The target was a Fur family ferric uptake regulator from Nocardiopsaceae, one of a group of bacterial metal-sensing transcription factors.

Target sequence: MANTPKYDDAVLRVLGRGSRFRSCREILRDLDRSNPSASGPPSLSTIYRTVHRMSQEGVLDTIQSPEGERLYRRCRTPVRHYHLFCRVCGEVEEVDQVAEITEVVEKIQGMSDFDQVDHTFELTGVCPRCLSTARG

Starting sequence of the 67-residue minibinder: GLSAKEKFDILYKRAEDIIKKGKDKRLFYMFLDNLVIVIDYYPDDEDEEEIEEEFDELMDQYEKANN

Predicted starting complex, target first:
């Protein structure tokens, strides 16, 4: 495994405190632009591993886009939560974890021989701003 | 059992096949996430540099097929 803490601060700086989720390619591109260095930018695999670990540690929030690509931003709350994604503009609203979803997942795991079962729960819709624009 | 490189190669091949078929983006990203897990789980792999280069090449291959 590569030395993953090396880029943590740079990733956090690129992501900032905004609400927008970004792909690893976008993070790499912004790292390259903001800190052109003699040693060169990290590889895409290094960025992928860095953000995956930071997400596991709760430092980054992560969602899957409608196409399945994993996107990242700085975690804004320490409490586990789900996301409601606007399919028009990409704005994300946080939704509190619902115990019933966890209970269903645990029940399914109990019916399976699979080990280490995990889940994601992402919703898509249209945000109020985009609805207002569409209505005219 | 299988080495980290061997596990990586199996997942890589499946991800590459998905790119060639051109339709299942969610399945591709599922295999991509699993490749990261394999790399992270086996930190002392002598093939680490090769694995990183191949991972980057797979991502380039995917982007070319979808752009």
């Amino acid at each position: 495994m590569a030395n993953t803490p090396k880029y943590d601060d740079a990733v956090l700086r690129v992501l900032g405190r905004g609400s927008r989720f970004r792909s690893c390619r976008e993070i790499l591109r912004d790292l390259d632009r903001s800190n052109p260095s003699a040693s060169g930018p990290p590889s895409l695999s290094t960025i992928y591993r860095t953000v995956h670990r930071m997400s596991q540690e709760g430092v980054l929030d992560t969602i899957q886009s409608p196409e399945g690509e994993r996107l990242y931003r700085r975690c804004r709350t320490p409490v586990r939560h789900y996301h409601l994604f606007c399919r028009v503009c990409g704005e994300v609203e946080e939704v509190d974890q619902v115990a019933e979803i966890t209970e269903v997942v645990e029940k399914i795991q109990g019916m399976s021989d699979f080990d280490q079962v995990d889940h994601t729960f992402e919703l898509t819709g249209v945000c109020p701003r985009c609805l207002s624009t569409a209505r005219g | 059992g299988l080495s980290a490189k061997e596990k990586f190669d199996i997942l890589y091949k499946r991800a590459e096949d998905i790119i060639k078929k051109g339709k299942d983006k969610r399945l591709f990203y599922m295999f991509l996430d699993n490749l990261v897990i394999v790399i992270d789980y086996y930190p002392d792999d002598e093939d680490e540099e090769e694995i990183e280069e191949e991972f980057d090449e797979l991502m380039d291959q995917y982007e070319k097929a979808n752009n």

The site on the target combined a helical face, running from Leu44 through Ser45, Tyr48 and Arg49 to His52, with the strands and turn between Gln64 and Arg70. Arg25, Arg49 and Arg70 gave it positive charge, and the binder approached with its second and third helices. The structures and binding effects described here, however plausible, were computed and not measured. Each variant was compared with its parent, the best design up to that point.

## Variant 1: M59A

M59A gave a poorer predicted binder and was dropped. Met59, on the binder's third helix, had rested against target Leu44, whereas the alanine variant could not be placed reliably. A methyl group was probably too short to preserve that hydrophobic contact.

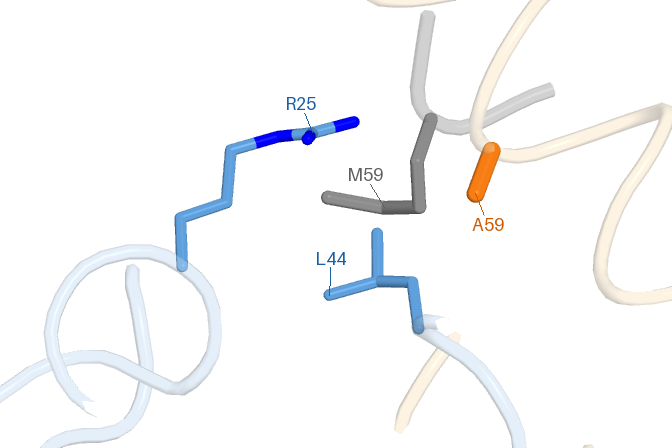
M59A near target Arg25 and Leu44, with the old side chain in gray, the new one in orange and target residues in blue. The close-ups each come from a single predicted structure, whose polar contacts are dashed; only those that persist from model to model count as bonds in the text.

## Variant 2: Y62F

The Y62F variant was a better predicted binder and became the parent. Neither tyrosine nor phenylalanine at this third-helix position touched the target consistently, so the contacts did not explain the benefit of removing the hydroxyl.

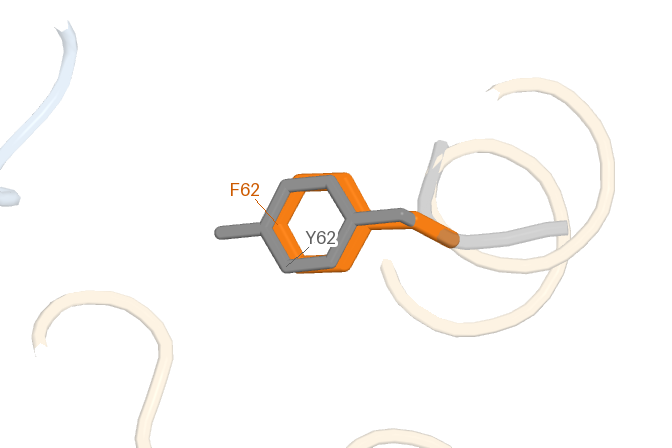
Y62F, with no target residue near enough to draw.

## Variant 3: Y29K/L32W/E48F

Together, Y29K/L32W/E48F made a far poorer predicted binder. In the parent, second-helix Tyr29 lay against target Gly68 and Glu69, nearby Leu32 met target Tyr48, and third-helix Glu48 formed a salt bridge with target Arg49. The variant had no dependable binding geometry. The lost ring, added bulk and altered charges could each have contributed.

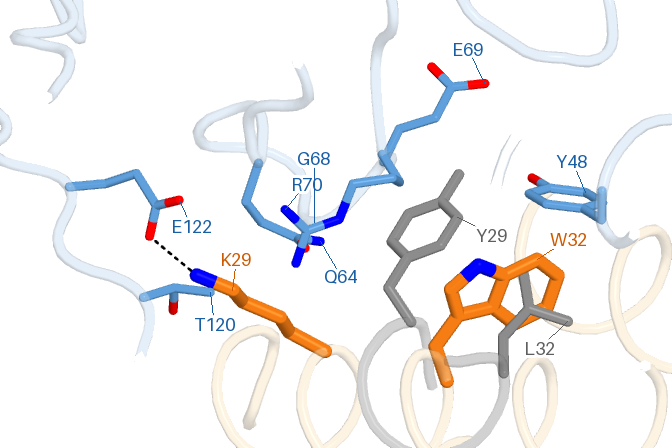
Y29K and L32W amid target residues including Tyr48, Gly68, Glu69 and Arg70.

## Variant 4: Y29H

With Y29H, the design was a poorer predicted binder. Histidine still lay against target Gly68 and Glu69, while binder Asp40 exchanged its contact with target His52 for a salt bridge to Arg49. The smaller, more polar ring may have covered the turn less well than tyrosine.

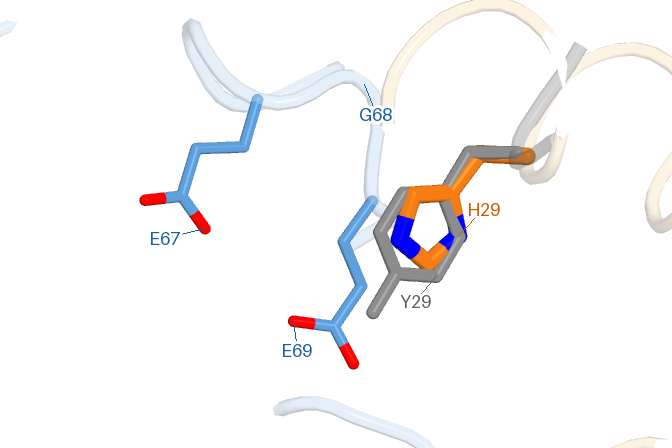
Y29H beside target Glu67, Gly68 and Glu69.

## Variant 5: Y29M/I37V/E48N

A far poorer predicted binder resulted from Y29M/I37V/E48N. The changes removed the ring that met target Gly68 and Glu69, shortened a second-helix residue that only grazed target His52, and neutralized the partner of target Arg49. No trustworthy model of the complex emerged, and the effects of the individual changes could not be separated.

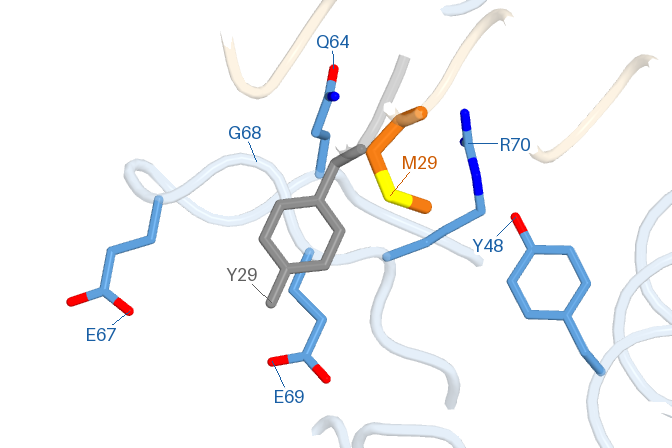
Y29M with target Tyr48, Gln64 and Glu67 through Arg70.

## Variant 6: E52M

E52M produced a far better predicted binder and was carried forward with Y62F. On the third helix, Glu52 had touched target Ser45 and formed a salt bridge with Arg49. Met52 packed against both, and its backbone made a hydrogen bond to Ser45. Methionine may have suited the aliphatic stem of the arginine while costing less to remove from water than a carboxylate, particularly with binder Glu48 available to pair with the charge.

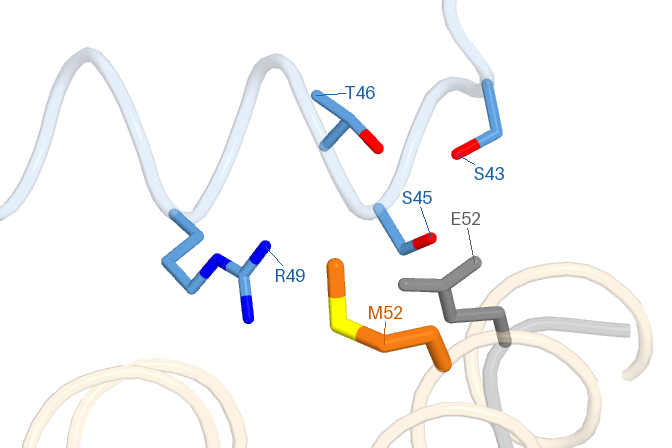
E52M among target Ser43, Ser45, Thr46 and Arg49.

## Variant 7: K7R

K7R left predicted binding essentially unchanged and was not kept. This first-helix change preserved the positive charge, and neither side chain made lasting contact with the target.

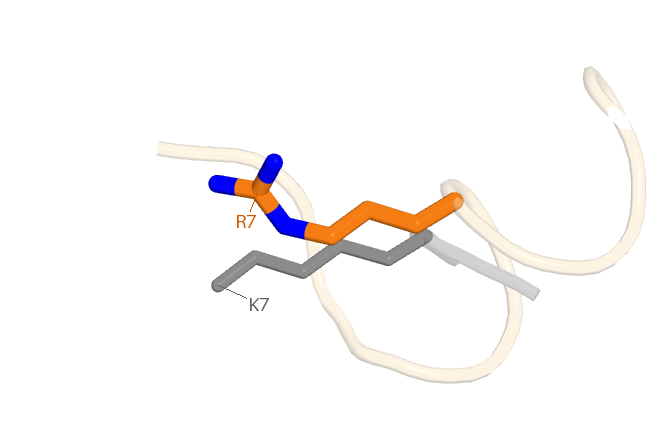
K7R, too far from the target for any of its residues to appear.

## Variant 8: D33F

The D33F variant was about as good a predicted binder as the parent, which was retained. Asp33, on the second helix, had formed a salt bridge with target Arg70. Phenylalanine instead leaned on Arg70 and His52, and binder Asp40 lost its hydrogen bond to that histidine. New packing apparently balanced the lost polar interactions.

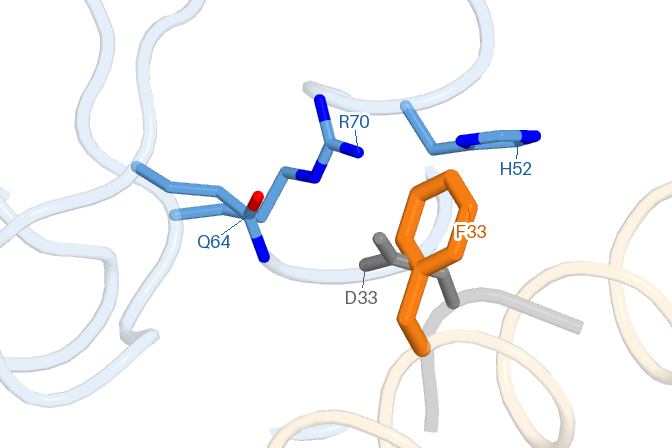
D33F with target His52, Gln64 and Arg70.

## Variant 9: R26Y

R26Y made neither a better nor a poorer predicted binder and was set aside. Second-helix Arg26 had hydrogen-bonded to the backbone of target Pro66 and touched Glu67. Tyrosine hydrogen-bonded to target Gln64 and lay against Gln64, Glu67 and Gly68, while binder Lys25 lost its salt bridge to Glu67. The two arrangements seemed to be of similar value.

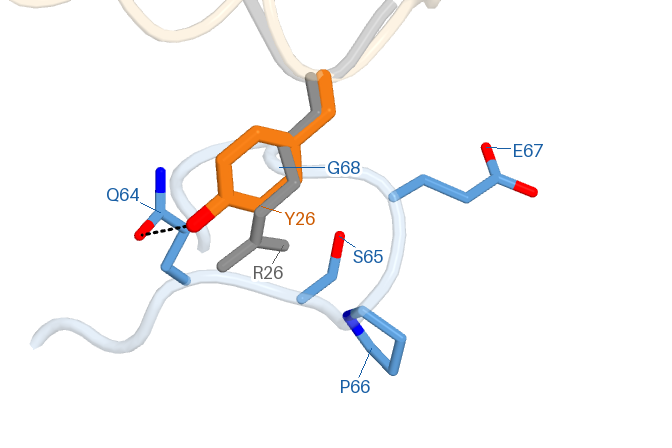
R26Y alongside target Gln64 through Gly68.

## Variant 10: D17E

Predicted binding stayed about level with D17E, so the parent stood. The change lengthened an acidic side chain on the first helix, and neither form engaged the target steadily.

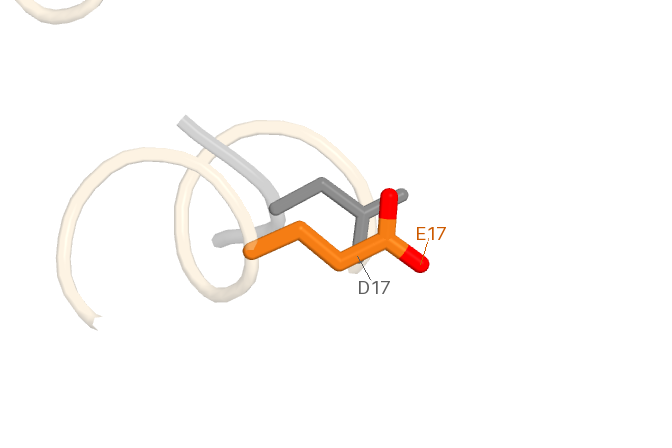
D17E, with no target residue within drawing range.

## Variant 11: L32Q

L32Q yielded a far poorer predicted binder. Leu32 had packed against target Tyr48, and with glutamine the binder's placement became uncertain. A polar amide, which needs hydrogen-bond partners when buried, was probably a poor substitute for leucine against the aromatic ring.

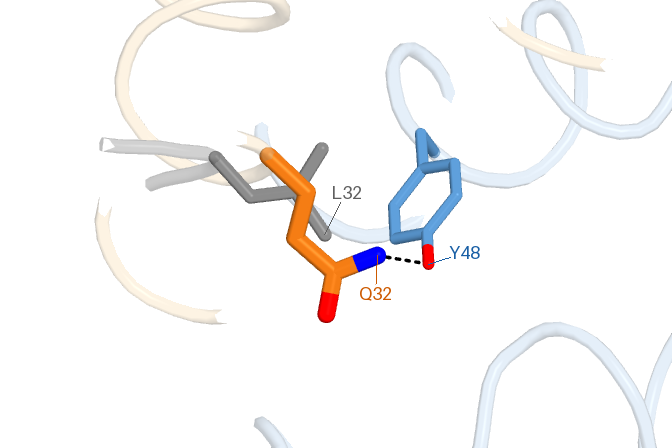
L32Q next to target Tyr48.

## Variant 12: Y29A

The Y29A variant was a much poorer predicted binder. Tyr29 had covered target Glu67, Gly68 and Glu69, and trimming it to alanine left no reliable bound arrangement. Glycine exposes the backbone to a flat ring, and alanine presumably could not reach across that surface.

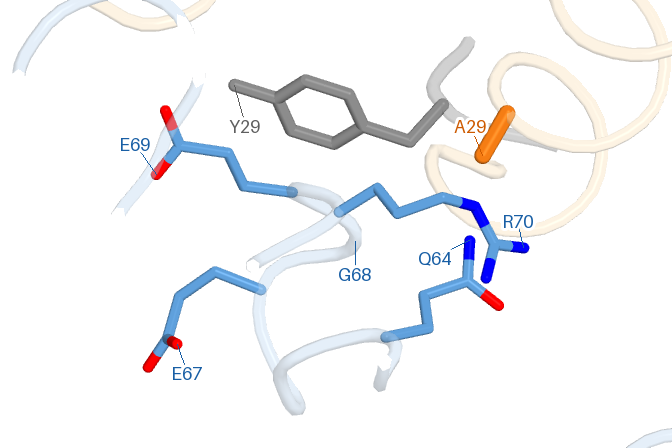
Y29A facing target Gln64 and Glu67 through Arg70.

## Variant 13: R14A/N34L/L35M

Combining R14A/N34L/L35M gave a better predicted binder, and all three changes joined the parent. Position 14 on the first helix and positions 34 and 35 on the second had no persistent target contacts before or after, and binder Asp40 lost its hydrogen bond to target His52. The contacts therefore did not account for the gain. Improved helix stability or internal packing was possible, but no single change could be credited.

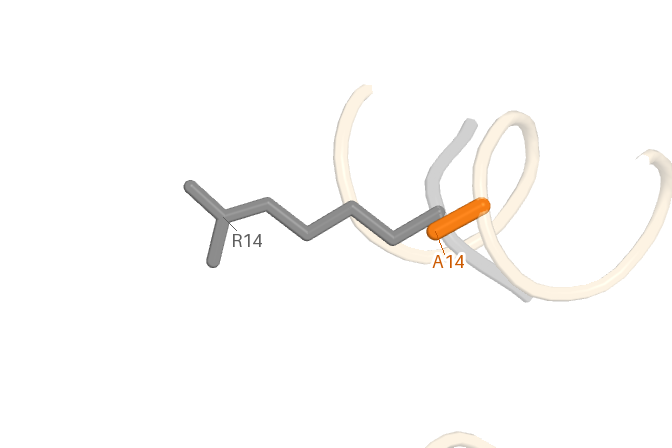
R14A, with no target residue close enough to show.

## Variant 14: Y29S

Y29S led to a far poorer predicted binder. The parent's ring lay on target Gly68 and Glu69, whereas the serine variant found no well-defined position. Serine's hydroxyl did not replace tyrosine, suggesting, as the alanine and histidine variants had, that a broad ring mattered here.

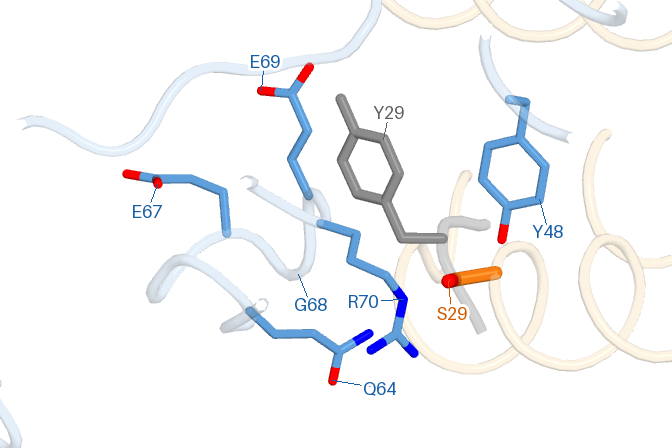
Y29S near target Tyr48, Gln64 and Glu67 through Arg70.

## Variant 15: R26P

R26P gave a comparable predicted binder and was not adopted. Proline kept the contact with target Glu67 but lost Arg26's hydrogen bonds to the backbones of target Pro66 and Glu67. As with tyrosine here, the result implied that arginine's particular bonds added little overall.

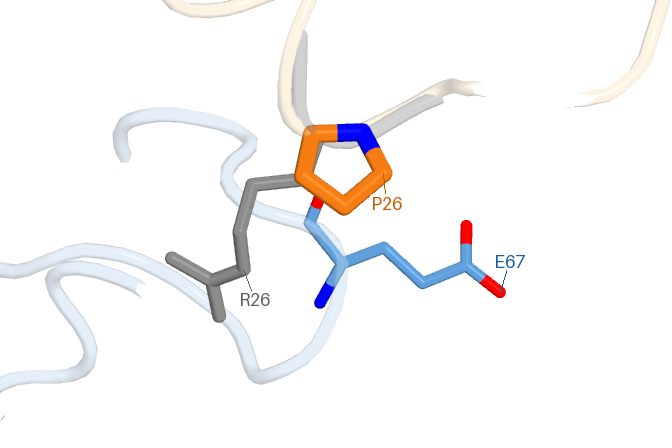
R26P beside target Glu67, with the old binder superimposed on the new pose.

## Variant 16: A15G

With A15G, the design became a far poorer predicted binder. Neither residue at this first-helix position held a target contact. Elsewhere, binder Met52 lost touch with target Thr46, and binder Asp40 gained a salt bridge to target Arg49. These shifts did not readily explain so large a decline, but glycine favors helices less than alanine and may have loosened the fold.

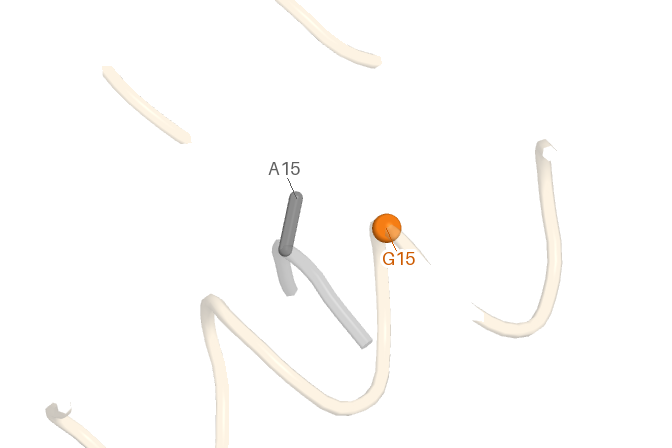
A15G, with no target residue near enough to be included.

## Variant 17: D56E

The D56E variant was a far poorer predicted binder. Third-helix Asp56 had hydrogen-bonded to the backbone and side chain of target Ser45. Glutamate made broader contact, packing and hydrogen-bonding along target Ser43, Leu44 and Ser45, but binder Met52 lost its backbone bond to Ser45 and its contact with Thr46. The extra methylene may have displaced the binder's helix at a cost that outweighed the new contacts.

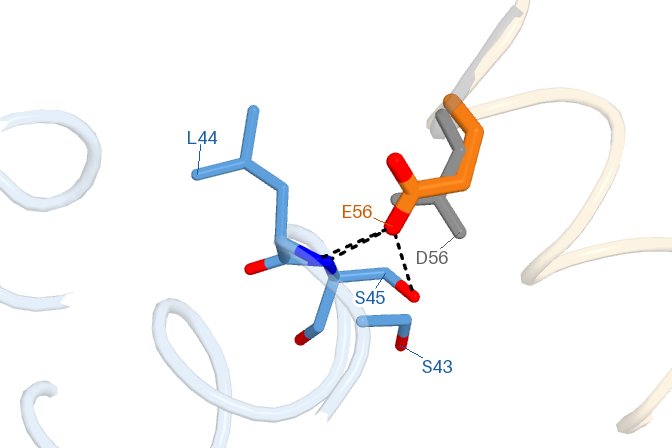
D56E against target Ser43, Leu44 and Ser45.

## The final design and the site's preferences

The best design was variant 13, carrying R14A/N34L/L35M/E52M/Y62F. It was a far better predicted binder than the starting design, and its interface was modelled with confidence.

Final sequence: GLSAKEKFDILYKAAEDIIKKGKDKRLFYMFLDLMVIVIDYYPDDEDEEEIMEEFDELMDQFEKANN

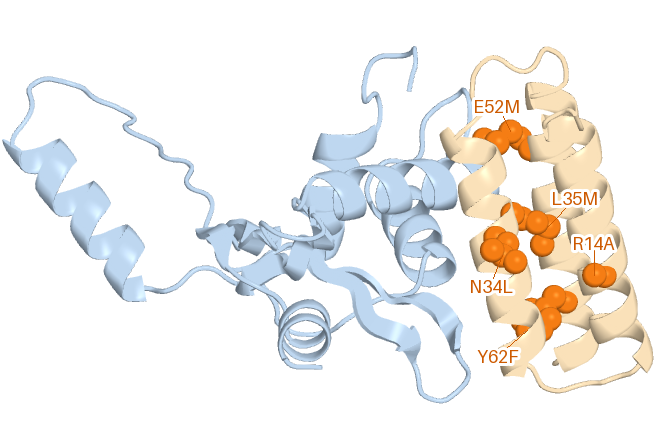
The final complex, with the target in pale blue, the binder in pale orange and side chains that differ from the start as orange spheres.

The predictions favored a hydrophobic center on the binder's second and third helices: tyrosine at 29 over target Gly68 and Glu69, leucine at 32 against Tyr48, methionine at 52 across Ser45, Thr46 and Arg49, and methionine at 59 against Leu44. Binder Val36, Ile39 and Phe55 completed this surface, although they were never varied.

Around that center, the predictions preferred the short aspartate at 56 to glutamate as a partner for target Ser45. Binder Asp33, Glu48 and Glu63 paired with target Arg70, Arg49 and Arg25, respectively, and binder Lys25 with target Glu67, but none of these bridges was shown to be essential. Position 33 tolerated phenylalanine, and position 26 accepted tyrosine or proline. Changes outside the contact surface, such as phenylalanine at 62, could also help.

The models disfavored smaller side chains at 29 or 59, a polar amide at 32, a longer acid at 56, and glycine at 15 in the supporting helix.